Designing a minibinder against a lumazine-binding family protein

How can a small protein settle on a surface where tryptophans lie among charges of both signs? Covering the rings means shedding water, yet nearby polar groups still need partners, and an acid that suits a lysine may be repelled by an aspartate beside it. That was the problem posed by this site on a lumazine-binding family protein from Xanthomonadaceae. Every structure and binding outcome here was a computer prediction, with nothing measured.

The target sequence: MDQAMKKMMRAFETGDANLAFEVLRKDGAVLGYSTSRGQVVTQTTEEWAKGFQGKPADDEAQRKRSYEIVDVTEHAAVVKLTLDYPAWKGLDYLALSKIDGKWMIVSKSWSGQRKP

The starting minibinder, 71 residues long: PPRFEDFVSDEPGLDLLVDAYERLGLAEEGLQELREMESSEDFTGEEKQRIRKAVERAAARVERERARAAA

Modelled complex:
């Protein structure tokens, strides 16, 4: 489980979508309510990963990420990921399943807001 | 001025808005708004690709503006 989360953190740091797909199910779901847009934003994990830009964000050095394993069983887990960026404060609940001996992220439910 | 996020489904509109911000002397403000959008979870992957292209255009305009001011 730690190996999957370390890989996901590395993918965020580098903007590497290929690294992210090592731990993301392609057909997973990503949903959250955007207060700025006044609507739910819905996409697959594959679509979400298209937002990875292939390089670190310009403000990567100021981005803070932490995670907590909320619960884990033999084949299922929930992780709480906190994002604290200069322009964004977010909370991601990640659901994971153990698939072919590997922990894979199957969904993300998020909330957050832009910082002024 | 109009908000960039109202145009994320309209790539030509994003480009025109980058141009308008520059003509108004607001190139740095436009770039900052686009970077805030890029940092958020508010947009789909395809929308973020459009936002990233707009960031690149806006950054180039800011860089040219700074180079002229330094000369």

Each candidate carried several substitutions in the binder and was compared with the baseline, the best design up to that point.

1. We began with E5S, F43L and R52K. Binder E5 had formed a salt bridge with target R114, F43 had rested against target R37 and R114, and R52 against target Q53. Following these substitutions, the predicted complex was far less stable, with no reliable binding position. Removing both an acid and an aromatic ring from around R114 may have been costly, since arginine pairs well with either.

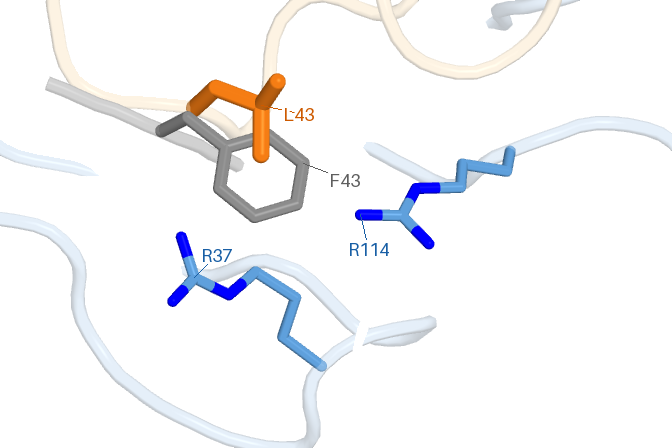
F43L is shown near target R37 and R114, with the old side chain gray, the new one orange and target residues blue. Only one of the repeated predictions is pictured each time, with dashes for its possible hydrogen bonds; a bond that most other predictions lack is treated as absent in the text.

2. Next came E5R, G45L and Q49E. Binder E5 had paired with target R114, the G45 backbone had hydrogen-bonded to target Q43, and Q49 had lain against target K50, bonding to its backbone. This candidate greatly underperformed the baseline in prediction. The model could not place it with confidence. Arginine could have repelled R114, and leucine could have crowded the close approach that glycine allowed.

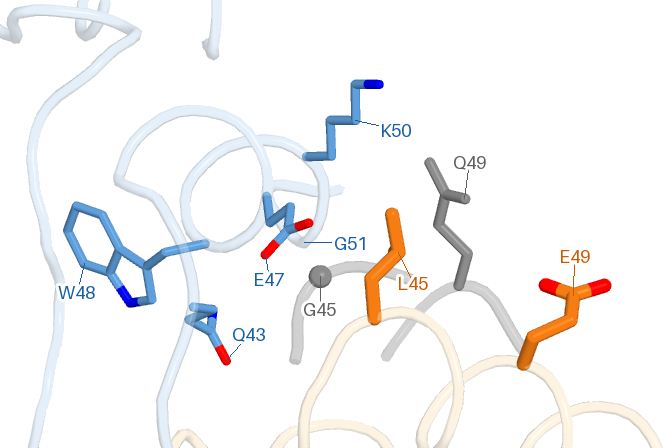
G45L and Q49E are shown with target Q43, E47, W48, K50 and G51.

3. V8Y, F43P, G45W and R52S altered binder residues that had, respectively, grazed target R37, leaned on R37 and R114, bonded to Q43 and touched Q53. With these made, the binder was expected to bind far worse. No dependable complex emerged. Proline may have distorted the binder's loop, while tryptophan demanded much more room at the start of its third helix.

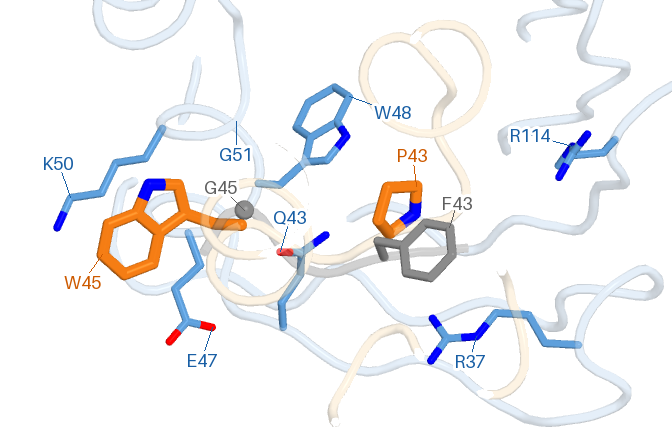
G45W and F43P are shown with target R37, Q43, W48 and R114.

4. E41D, D42H and E47D changed a cluster of binder acids. E41 had lain on target W88 and W110, paired with K108 but close to D92. D42 had hydrogen-bonded to target S34, S36 and R37 and paired with R114, while binder E47 had paired with R37. This candidate fell far below the baseline in predicted binding, and its placement was uncertain. Histidine removed a well-connected charge, and the shorter aspartates may have struggled to reach their partners.

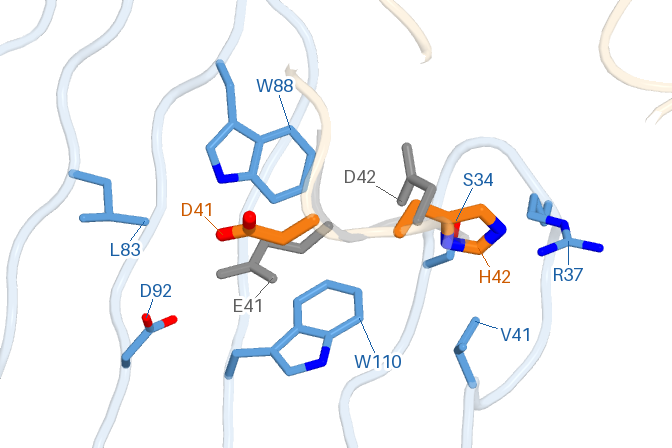
D42H and E41D, laid onto the earlier design's pose, are shown with target S34, R37, W88, D92 and W110.

5. We then tried E38Y, D42I and K48N. Binder E38 had brushed target Q53, D42 had joined the target's serines and arginines, and K48 had rested on target G51. Together, these severely impaired predicted binding, leaving no convincing arrangement. Isoleucine could not reproduce aspartate's side-chain hydrogen bonds or salt bridge, a plausible cause.

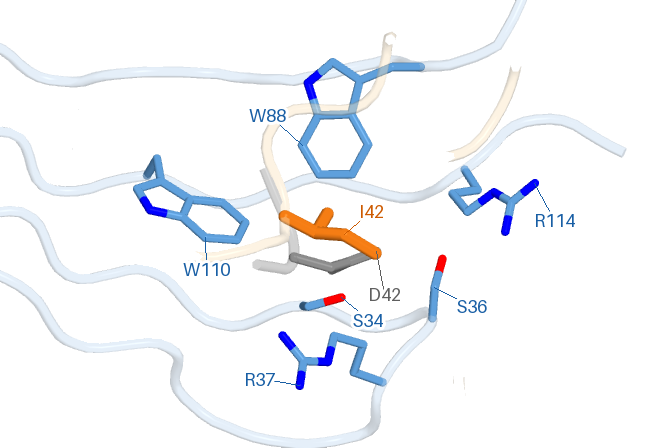
D42I is shown among target S34, S36, R37, W88 and R114.

6. V8I, E41Q, R52N and A59K came together. Binder V8 had grazed target R37, E41 had sat by target D92, K108 and the tryptophans, R52 had touched target Q53, and A59 had no steady partner. The resulting complex was predicted to be more stable, and this candidate became the baseline. Q41 stayed on the tryptophans and hydrogen-bonded to both D92 and K108, as a neutral amide can without charge repulsion. Binder K59 paired with target D58, despite nearby K55, while I8 and N52 kept the old contacts. Salt bridges also appeared from binder E38 to target R63 and binder E56 to target K55. Any of these gains could have contributed.

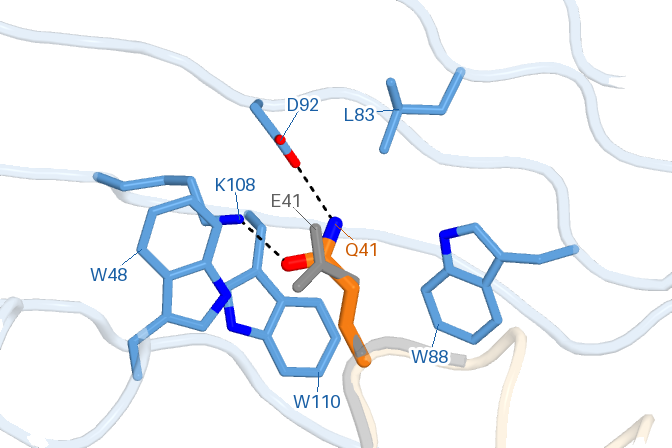
E41Q is shown with target W88, D92, K108 and W110.

7. The next set was M37Q, E38Y, D42S and F43L. Binder M37 had skimmed target R114, E38 had paired with target R63, and D42 and F43 had both engaged target R37 and R114. The candidate was predicted to trail the baseline by a wide margin, and it found no credible position. Serine was polar but short and uncharged, so polarity alone may have been insufficient at 42, although the other losses clouded that reading.

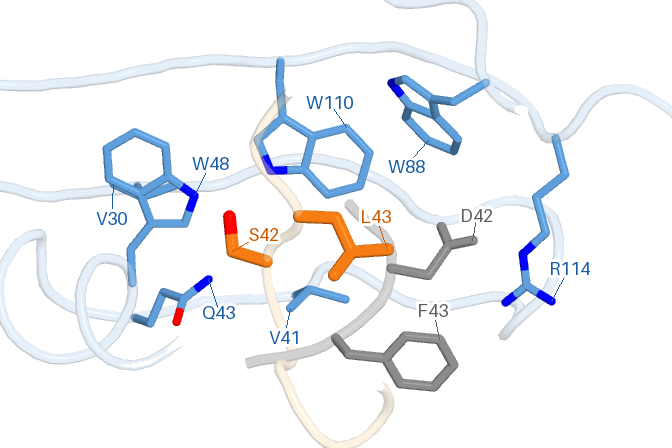
D42S and F43L, laid onto the earlier design's pose, are shown with target V41, Q43, W88, W110 and R114.

8. We turned to A20L, R35H and S39A. Binder A20 had no lasting target contact, R35 had formed a salt bridge with target D58, and S39 had hydrogen-bonded to target R63. With these in place, the binder was expected to bind better, and it became the baseline. H35 hydrogen-bonded to D58 and lay against it, A39 nestled against target A87, and L20 still had no partner. Binder N52 also gained a bond to the backbone of target G51, and K59 settled against D58. Compact side chains may have allowed a closer fit.

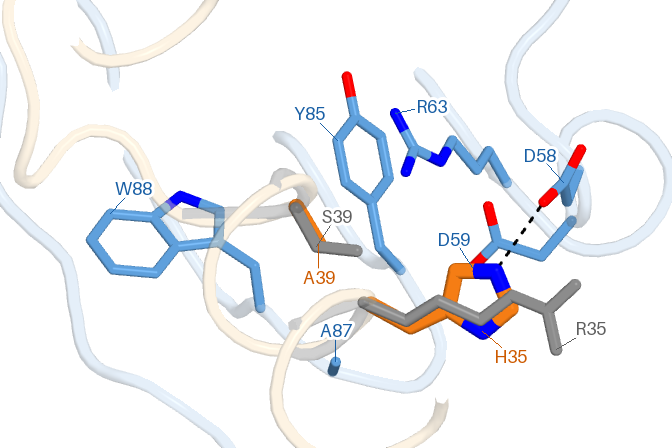
S39A and R35H are shown with target D58, R63, A87 and W88.

9. In Q32K, E38Q and A60K, only binder E38 had held a steady contact, pairing with target R63 while close to D59. This candidate roughly matched the baseline in predicted binding and was not kept. Q38 hydrogen-bonded to target Q53, K32 brushed target P116, and K60 found no partner. Giving up the salt bridge may have been offset by the new bond and relief from the neighbouring acid.

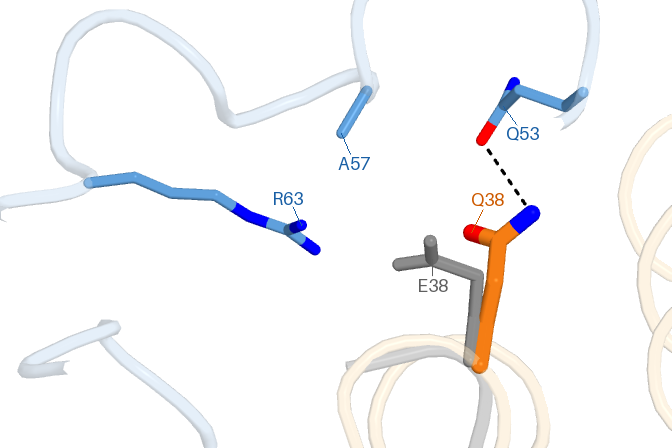
E38Q is shown with target Q53, A57 and R63.

10. A39I, Q41E, F43L and K59L followed. Binder A39 had touched target A87, Q41 had linked target D92 and K108, F43 had leaned on target R37 and R114, and K59 had paired with target D58. Introducing them sharply weakened predicted binding. I39 still met A87, but E41 left D92, K108 and W110 for target R63 and Y85, retaining W88. L43 made only glancing contacts, and L59 lost D58. The loop had apparently shifted, perhaps because of the restored charge or the missing ring.

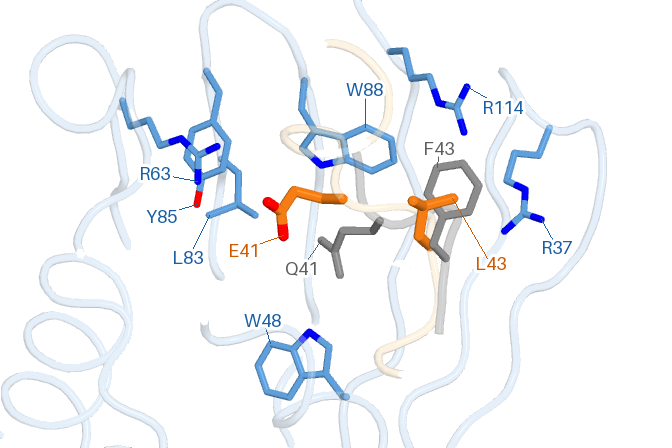
Q41E and F43L are shown with target R37, R63, Y85, W88 and R114.

11. We next made E22D, H35Q, Q41E and K59A. Binder E22 had no steady partner, H35 and K59 had held target D58, and Q41 had bonded to target D92 and K108. After these substitutions, the modelled complex was less stable. E41 paired with K108 but again faced D92's negative charge. Q35 only grazed D58, and neither A59 nor D22 engaged the target. Repulsion at 41 and a looser hold on D58 were both plausible causes.

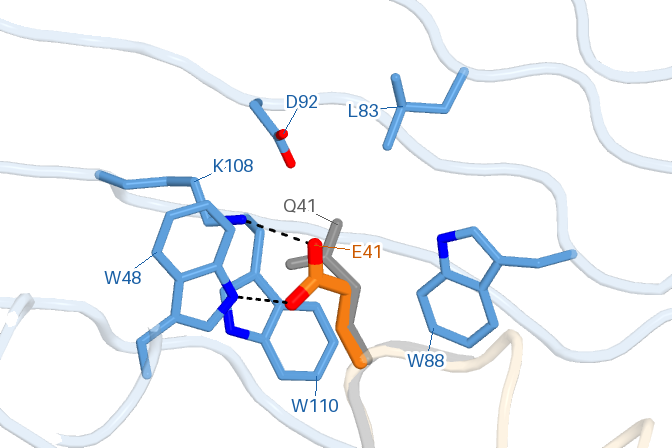
Q41E is shown with target W88, D92, K108 and W110.

12. Q41D, F43Q, G45N and E47K reworked the binder's loop and the helix after it. Q41 had covered the target's tryptophans, F43 had met its arginines, G45 had bonded to target Q43, and binder E47 had paired with target R37. In prediction, this candidate did far worse than the baseline and could not be placed reliably. Aspartate risked repelling target D92 and lysine risked repelling R37, on top of losing the ring and the glycine.

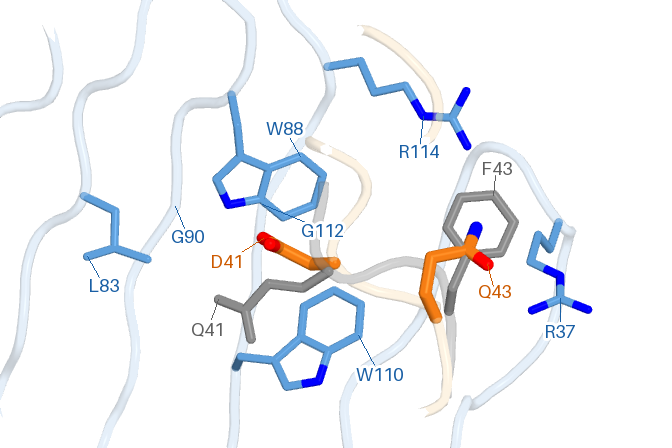
Q41D and F43Q, laid onto the earlier design's pose, are shown with target R37, W88, W110 and R114.

13. Then came I8E, E36L and A39W. Binder I8 had lightly touched target R37, while E36 and A39 had rested on target A87. Once these were made, the binder was expected to bind much worse. L36 and W39 both met A87, W39 also reached target D59 and R63, and E8 had no partner. However, salt bridges from binder E38 to R63 and binder D42 to target R114 disappeared. The bulky ring may have displaced its neighbours.

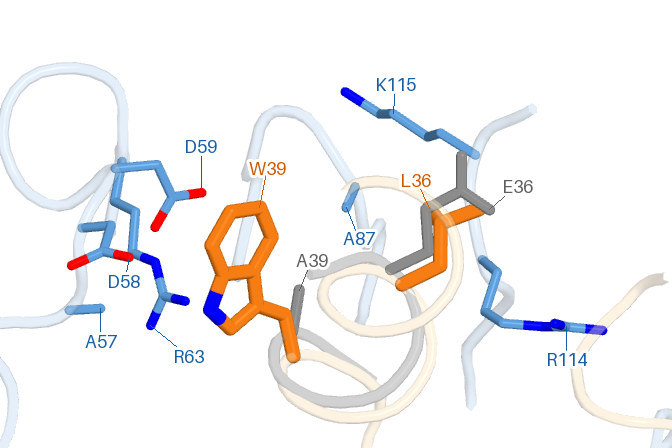
A39W and E36L are shown with target D59, R63, A87 and R114.

14. I8L, E38M, A39Y and Q41R replaced binder residues that had, respectively, brushed target R37, paired with R63, touched A87 and linked D92 with K108. This candidate lagged far behind the baseline in predicted binding. With no trustworthy complex to inspect, we could only suspect crowding by tyrosine, or repulsion between the new arginine and K108.

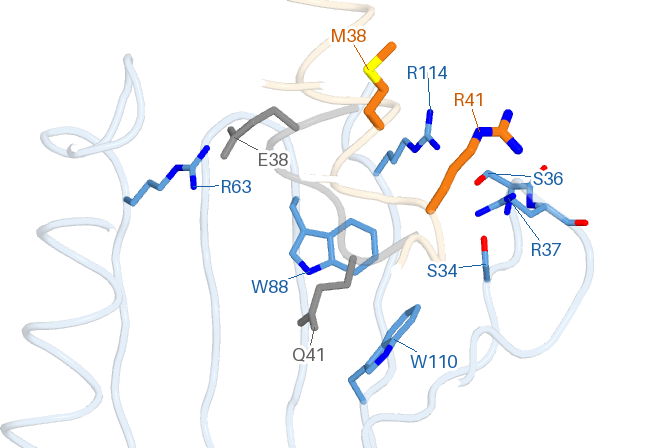
Q41R and E38M, laid onto the earlier design's pose, are shown with target R37, R63, W88, W110 and R114.

15. We also tried E5A, G45I and E47Q. Binder E5 and E47 had paired with target R114 and R37, and G45 had bonded to target Q43. These substitutions greatly impaired predicted binding, and the binder's position was unresolved. Neutralizing the acids removed the arginines' charge partners, while branched isoleucine may have obstructed the backbone bond.

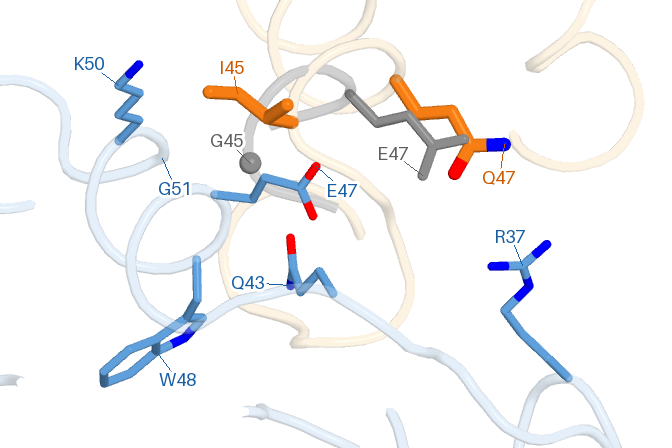
G45I and E47Q are shown with target R37, Q43, W48 and K50.

16. D42L, E46M and E56I each removed a binder acid. D42 had engaged target S34, S36, R37 and R114, E46 had made a backbone bond to target E47 despite their like charges, and E56 had paired with target K55. Following these substitutions, the predicted complex was much less stable. L42 lay against target W88 and W110 and made a backbone bond to S34, but the side-chain bonds and salt bridge were gone. M46 kept its backbone bond and touched target K50, while I56 lost contact. Added hydrophobic contact apparently could not repay the lost polar interactions.

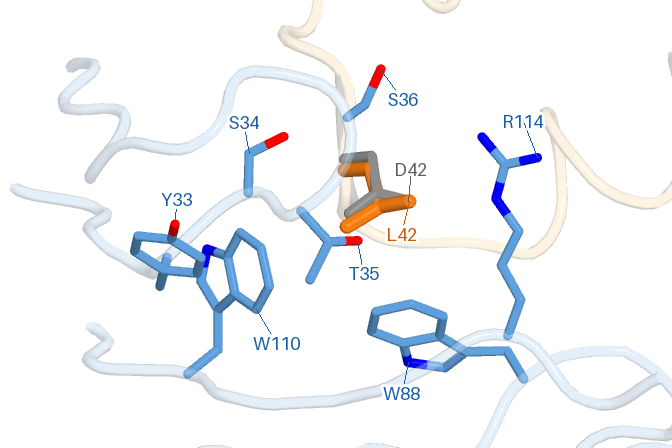
D42L is shown with target S34, S36, W88, W110 and R114.

The best design overall was candidate 8, carrying V8I, A20L, R35H, S39A, E41Q, R52N and A59K. It was predicted to bind far better than the starting binder, with a confidently modelled interface.

Its sequence: PPRFEDFISDEPGLDLLVDLYERLGLAEEGLQELHEMEASQDFTGEEKQRINKAVERAKARVERERARAAA

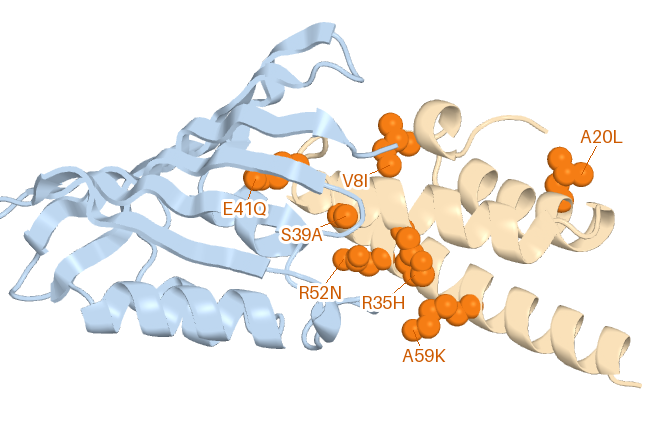
The whole final complex is shown with the target pale blue, the binder pale orange and the side chains that differ from the start as orange spheres.

What, then, did this target want? No substitution was tested alone, so these lessons remained inferences. The predictions favored an interface centred on the binder's loop: a neutral amide at 41, lying on target W88 and W110 and bonding to D92 and K108; aspartate at 42 for target S34, S36 and R114; and phenylalanine at 43 against target R37 and R114. Binder acids at 5 and 47 complemented those arginines, and glycine at 45 suited the approach to target Q43.

Around that core, the predictions favored small alanine at binder 39 against target A87, and histidine at 35 and lysine at 59 for target D58, while 38 accepted glutamate or glutamine. They argued against a charge at 41, bulk at 39 or 45, losing the ring at 43, and trading well-paired acids for hydrophobic side chains.